Side-chain replacements in a nanobody against mitochondrial ribosomal protein S34

Target, from Chloropicon roscoffensis (possibly one domain of the protein): MAAPLKQGVKLFEIVKKLPGLGIGRTVTRVTWPSDSYWRIVDVKPKVDGNSGKIWGYKVWKGEKQTSDHCKVFGSAKKVWTLLPKDAHPEKL

Starting nanobody: EVQLVESGGGLVRAGGSLRLSCAASLRPELFPLFYMGWFRQDPGKEREFVAAISGLSGRTSYPDSVKGRFTISKDNARNAVYLQMNNLKPEDTAVYYCAVGRFFTRDESEYPYWGQGTQVTVSS

The predicted pose of the binder on its target:
């Protein structure tokens, strides 16, 4: 039996638990195709520590879609998952 | 750090075929995660995109000038990428370069690492 489509969480729930607020890490949505993700480049939490602004760049099926510092839309949706640290390495 | 070595270039008559190889000195666990491209350049001209192949999915991209004649392929077990060139024309004469980067793209500026190139010469 297939897992439910809503296995993800809000994006801030992921980054708030990561060293350096997850800067440099990649995240994806549970419904997205392979090689589709955001790389986190900046995070500015609100005072409550449970929400905030998140910026990065988006890659869609391997193609870079945005500038290097673009606001991540939809961060409050419960659709996000963290990719392994080595899933999309930056250094060769 | 990263070394790319092209081979397989040479002199061929129009209508002939060549197969270029590019060996990459990447860690084997990383090579499947990166994107490979081929570019070519005549002396004094801008570098031209020839082919790209995505990391794990194997998606490919070609400009119209080579589509149907050239095929890029990737052998992750050998850390190698290939360019099969069929029905070669004099205008395919150029130095051919292998490149590796983090994105599936025709944009040469997104490829940080390049080989030294291999000459392909197509005579009439």
């Amino acid at each position: 039996m297939a897992a439910p489509l809503k296995q993800g969480v809000k994006l801030f729930e992921i980054v708030k638990k990561l060293p350096g607020l997850g800067i440099g890490r990649t995240v994806t949505r549970v419904t997205w195709p392979s090689d589709s993700y955001w790389r986190i480049v900046d995070v500015k939490p609100k005072v409550d520590g449970n929400s905030g602004k998140i910026w990065g760049y988006k890659v869609w099926k391997g193609e870079k879609q945005t500038s290097d510092h673009c606001k991540v839309f939809g961060s409050a949706k419960k659709v996000w998952t963290l990719l392994p640290k080595d899933a999309h390495p930056e250094k060769l | 750090e990263v070394q790319l070595v092209e081979s397989g270039g040479g002199l061929v008559r129009a209508g002939g075929s060549l197969r270029l190889s590019c060996a990459a000195s990447l860690r084997p666990e990383l090579f499947p995660l990166f994107y490979m491209g081929w570019f070519r350049q005549d002396p004094g001209k801008e570098r031209e995109f020839v082919a790209a192949i995505s990391g794990l999915s194997g998606r490919t991209s070609y400009p119209d000038s080579v589509k149907g004649r050239f095929t890029i392929s990737k052998d992750n077990a050998r850390n190698a990428v290939y360019l099969q060139m069929n029905n070669l024309k004099p205008e395919d004469t150029a130095v051919y370069y292998c490149a590796v980067g983090r994105f599936f793209t025709r944009d040469e500026s997104e490829y940080p690492y390049w080989g030294q190139g291999t000459q392909v010469t197509v005579s009439s």

The site includes the target's strand residues Y57 and V59 and loops around D35, K61 to K64, and P89 to L92. Numbering runs sequentially along each chain, without an antibody scheme. All structures and outcomes here come from computation, and none from experiment. Each candidate alters the nanobody and is compared with the best design so far, initially the starting sequence.

The nanobody's F103, in CDR3, lies against the target's Y57, V59 and K64. What does F103Y do?

Result: Predicted binding is much weaker, and the model cannot place the nanobody reliably. The added hydroxyl may be crowded or lack a partner in this largely nonpolar spot.

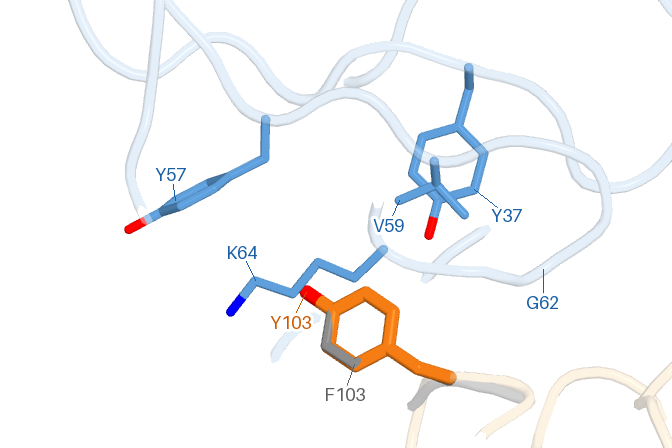
F103Y beside target Y57, V59 and K64, with the old side chain gray, the new one orange and target residues blue. Here and below, any dashes link polar atoms that lie close in one sampled model; the text counts only contacts that most of the models share.

E110, in CDR3, only grazes the target's K64. How does E110Y fare?

Result: The predicted effect is strongly negative, leaving the binding position uncertain. Losing a negative charge near a lysine may matter, but so light a contact hardly explains the size of the drop.

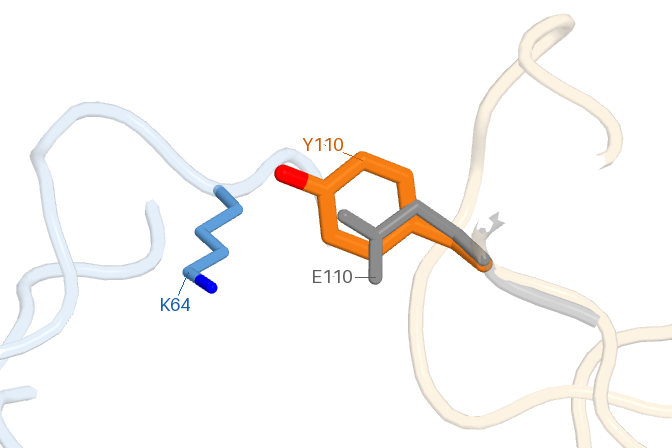
E110Y near target K64, overlaid on the earlier design's pose.

R102, in CDR3, forms a salt bridge with the target's E90 and a hydrogen bond to its Y57, though it also sits near the target's positive R39. What follows from R102Y?

Result: The modelled interaction gets far weaker, with no dependable arrangement of the chains. Tyrosine cannot form the salt bridge, which probably outweighs any relief from repulsion.

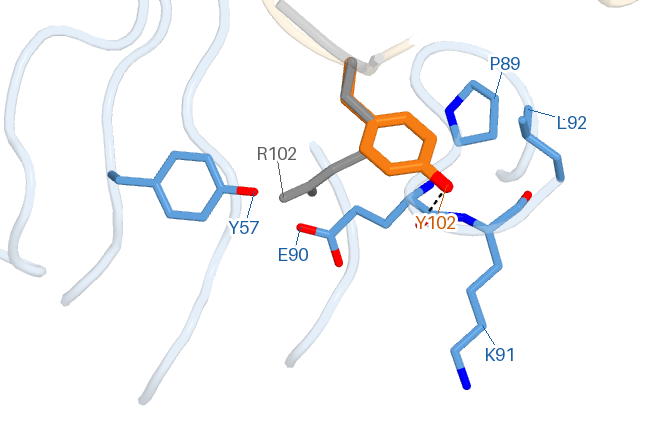
R102Y with target Y57 and P89 to L92.

F104, in CDR3, rests on the target's G62 and E63 and makes a backbone-to-backbone hydrogen bond with G62. What happens with F104L?

Result: Predicted binding is stronger, and the replacement is kept. Leucine retains the bond and packing with G62. In CDR2, the nanobody's R59 gives up its bonds to the target's K61 and E63 and hydrogen-bonds to target S34, while the nanobody's S57 bonds to target D35. A smaller hydrophobic side chain may let the interface settle differently.

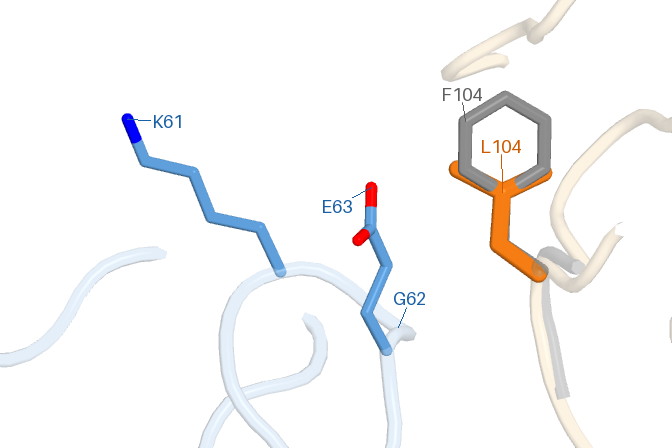
F104L against target K61, G62 and E63.

S54, in CDR2, brushes the target's D35. What is the effect of S54T?

Result: The modelled interaction gets stronger, so T54 joins L104 in the best design so far. Threonine sits against D35, and the nanobody's L104 gains contact with target E63. The extra methyl group probably fills a small gap while preserving a hydroxyl near the acid.

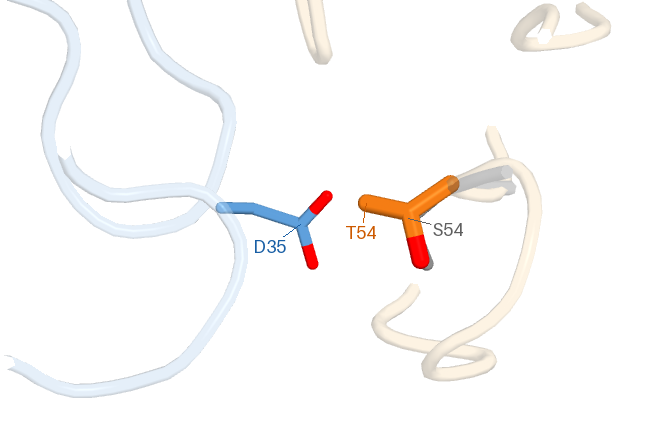
S54T next to target D35.

L104 now touches the target's G62 and E63, with its backbone bonded to G62. How does L104S compare?

Result: This replacement is predicted to be very harmful, and no trustworthy complex emerges. Serine has the same backbone atoms, so the likely problem is the loss of nonpolar bulk that steadies them against the target.

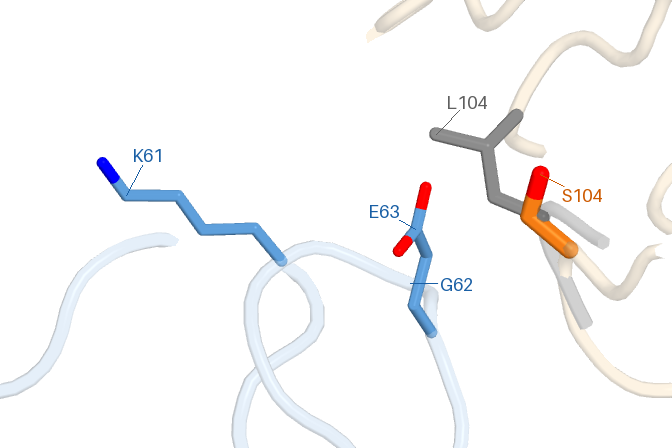
L104S with target K61, G62 and E63.

F103 still meets the target's Y57, V59 and K64. What comes of F103V?

Result: The predicted effect is sharply negative, and the docking becomes uncertain. Valine is hydrophobic but probably too short to span this patch. Together with the tyrosine outcome, this suggests a close fit for phenylalanine.

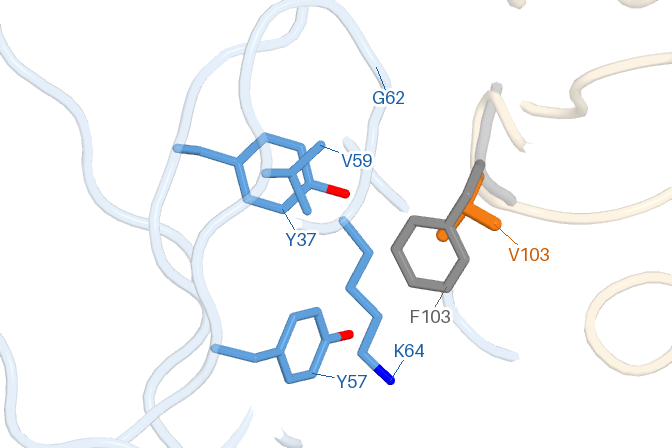
F103V near target Y57, V59 and K64, overlaid on the earlier design's pose.

Y35, in CDR1, hydrogen-bonds to the target's D35 and leans on its G62. What does Y35T bring?

Result: Predicted binding is weaker. Threonine makes no lasting contact with the target, probably for lack of reach. The nanobody's T54 trades packing for a hydrogen bond with D35, and salt bridges from its R59 to target D35 and its E110 to target K64 disappear.

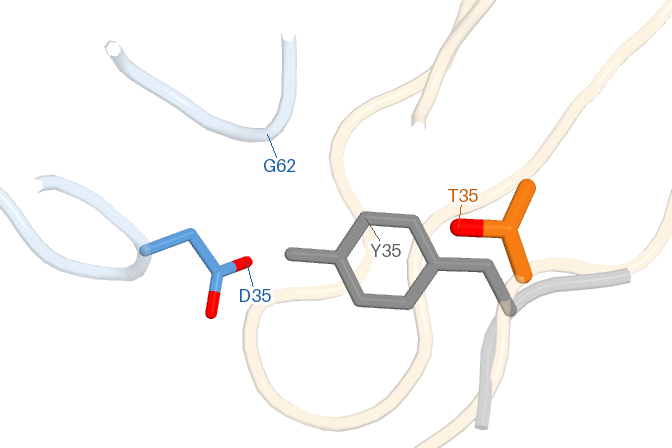
Y35T with target D35 and G62.

F34, in CDR1, nestles against the target's P89 and L92. How does the model respond to F34N?

Result: The modelled interaction gets much weaker, and the nanobody's placement is unreliable. Proline and leucine offer nonpolar surfaces, which a small polar amide probably covers poorly.

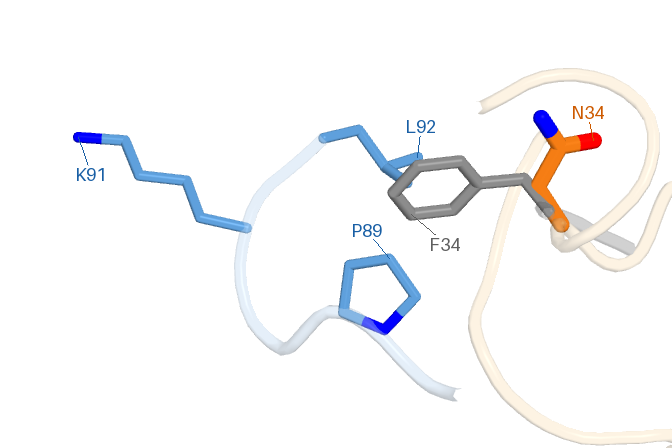
F34N beside target P89, K91 and L92.

The nanobody's Y35 links the target's D35 and G62. What about Y35W?

Result: Predicted binding is far weaker, without a well-defined complex. Tryptophan is aromatic but wider, and its hydrogen-bond donor sits elsewhere, so it may neither fit nor reach D35 as tyrosine does.

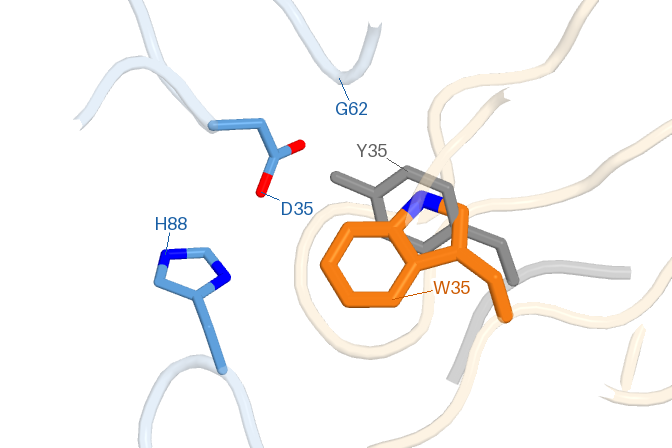
Y35W with target D35, G62 and H88.

Y113, in CDR3, lies against the target's L92. What does Y113D change?

Result: The predicted effect is strongly negative. Aspartate still touches L92, but the salt bridge between nanobody E110 and target K64 is lost. A short, charged side chain is probably a poor partner for leucine, even when contact persists.

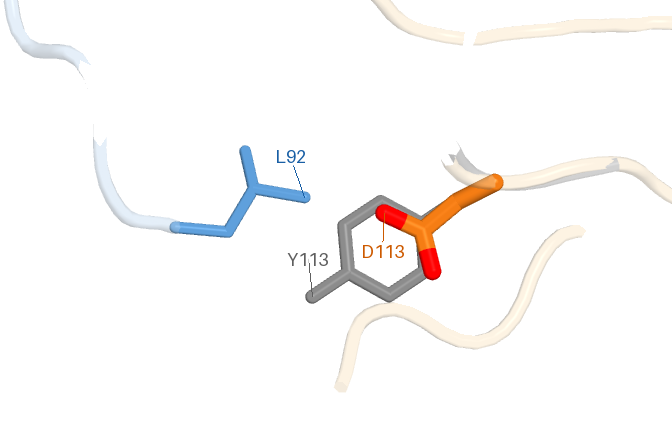
Y113D next to target L92.

L104 covers the target's G62 and E63 and bonds to the G62 backbone. How does L104T perform?

Result: Threonine is predicted to be very harmful, and the model finds no convincing placement. Both small polar residues fall well short of leucine, suggesting that this position needs a larger hydrophobic side chain.

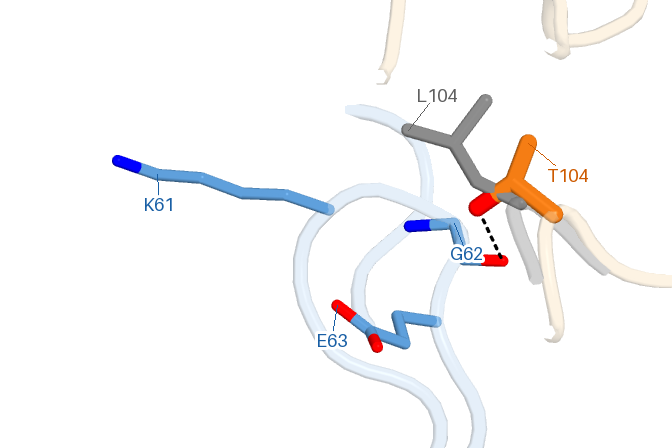
L104T against target K61, G62 and E63.

Y35 uses its hydroxyl to bond to the target's D35 and also touches its G62. Where does Y35H lead?

Result: The modelled interaction gets weaker. Histidine only skims D35, and the nanobody's T54 no longer rests on that residue. With threonine and histidine apparently too short and tryptophan differently shaped, tyrosine seems to offer the best combination of reach and fit.

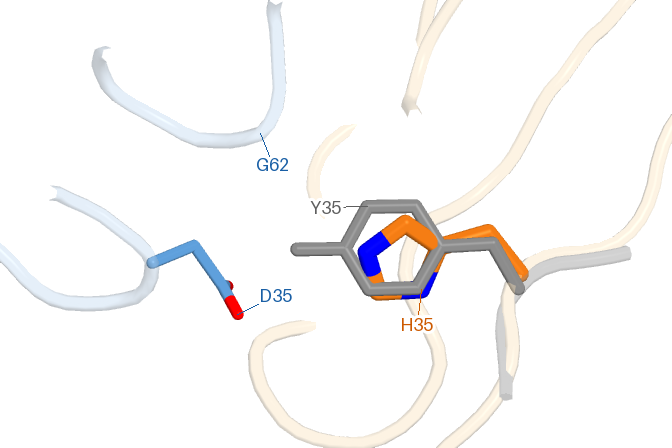
Y35H with target D35 and G62.

L30, in CDR1, makes faint contact with the target's L92. What is the outcome of L30V?

Result: It is predicted to be harmless but brings no clear gain, so L30 stays. Valine has no consistent target contact, suggesting that the original touch adds little. The bridge from nanobody E110 to target K64 also goes, so its loss alone is unlikely to explain the earlier drops.

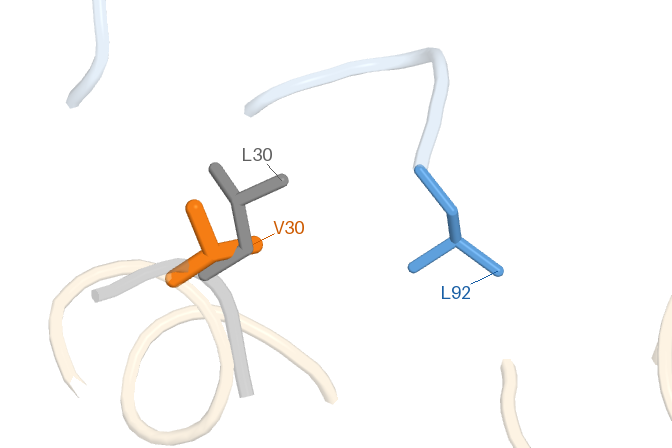
L30V near target L92.

R102 still pairs with the target's E90 and bonds to its Y57, close to its R39. What does R102Y do now that L104 and T54 are present?

Result: Once again predicted binding is much weaker, with the chains' arrangement in doubt. The same outcome in both backgrounds supports a role for the positive charge facing E90.

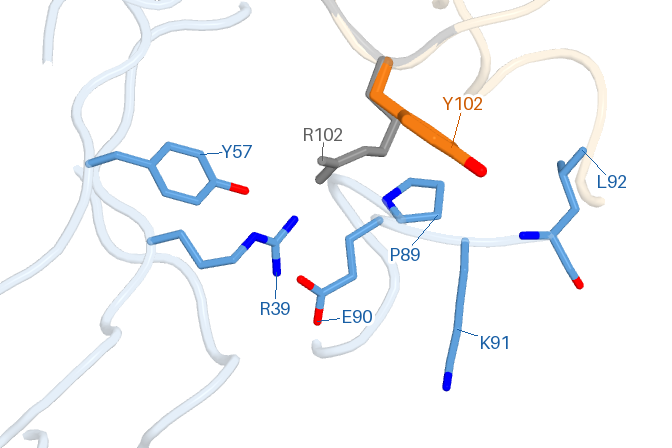
R102Y with target R39, Y57 and P89 to L92.

L33, in CDR1, sits against the target's P89. What happens with L33H?

Result: The replacement is predicted to be helpful and is carried forward with L104 and T54. Histidine keeps the P89 contact and also reaches the target's A87. Its flat, polar ring may cover more of this loop while tolerating the surrounding water.

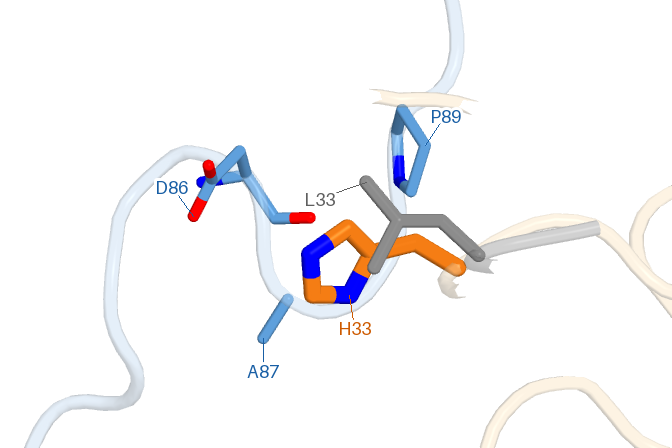
L33H beside target D86, A87 and P89.

E108, in CDR3, has no persistent contact with the target. What does the charge reversal E108R do?

Result: Predicted binding is essentially unchanged, and E108 is retained. Arginine also stays clear of the target, which probably explains why the charge matters little.

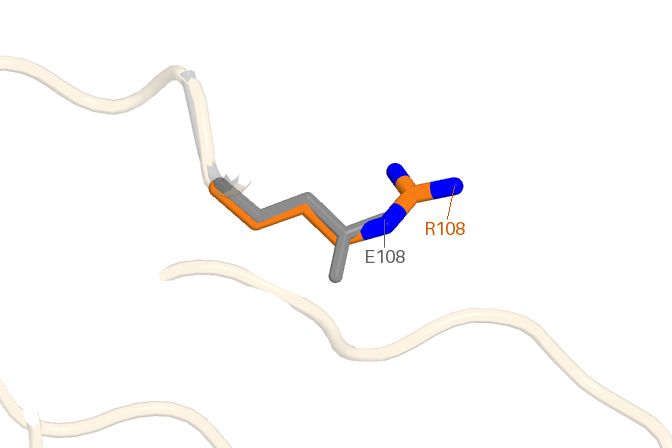
E108R, with no target residue close enough to be drawn.

R59, in CDR2, hydrogen-bonds to the backbone and side chain of the target's S34, forms a salt bridge with its D35, and lies against its similarly charged K61. How does R59K fare?

Result: The predicted effect is negative, so R59 stays. Lysine keeps only the packing against K61. Its charge is the same, but it probably cannot serve S34 and D35 together as arginine's broad guanidinium group does.

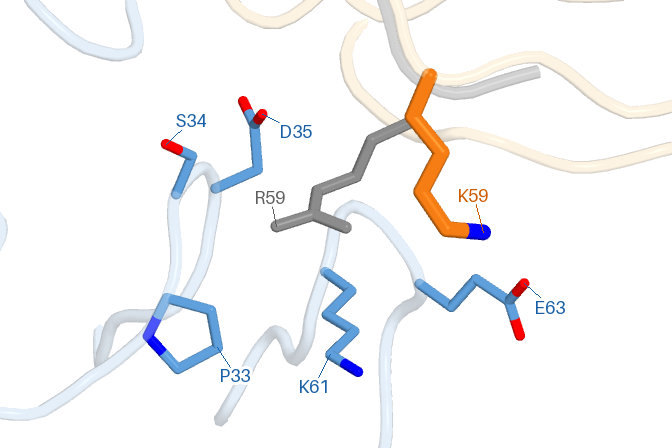
R59K with target P33, S34, D35, K61 and E63.

The best design overall carries L33H, S54T and F104L. Its predicted binding is much stronger than that of the starting nanobody, and its interface is modelled with confidence.

Final nanobody: EVQLVESGGGLVRAGGSLRLSCAASLRPELFPHFYMGWFRQDPGKEREFVAAITGLSGRTSYPDSVKGRFTISKDNARNAVYLQMNNLKPEDTAVYYCAVGRFLTRDESEYPYWGQGTQVTVSS

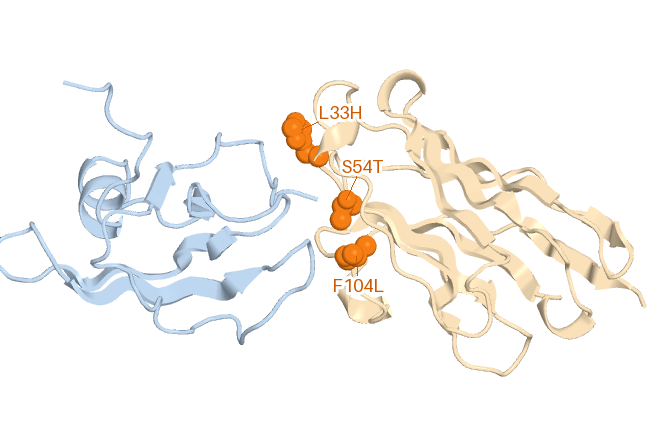
The whole final complex, with the target pale blue, the nanobody pale orange and side chains that differ from the start as orange spheres.

For this target, the predictions favor closely fitted hydrophobic side chains in CDR3: phenylalanine at 103 against the target's Y57, V59 and K64, and leucine at 104 over its G62 and E63, where the backbones also bond. Around the target's A87, P89 and L92, they favor rings at nanobody positions H33, F34 and Y113.

The target's acidic residues call for specific partners in the models. Its E90 pairs with the nanobody's R102, and its D35 is met by the nanobody's Y35, T54, S57 and R59. Position 59 does better with arginine than lysine, and 54 with threonine than serine.

The predictions argue against small polar or charged residues at nanobody positions 34, 104 and 113, tyrosine at 102 or 110, and swapping Y35 or F103 even for another aromatic residue. Positions 30 and 108 appear tolerant of the replacements tried, but show no predicted gain.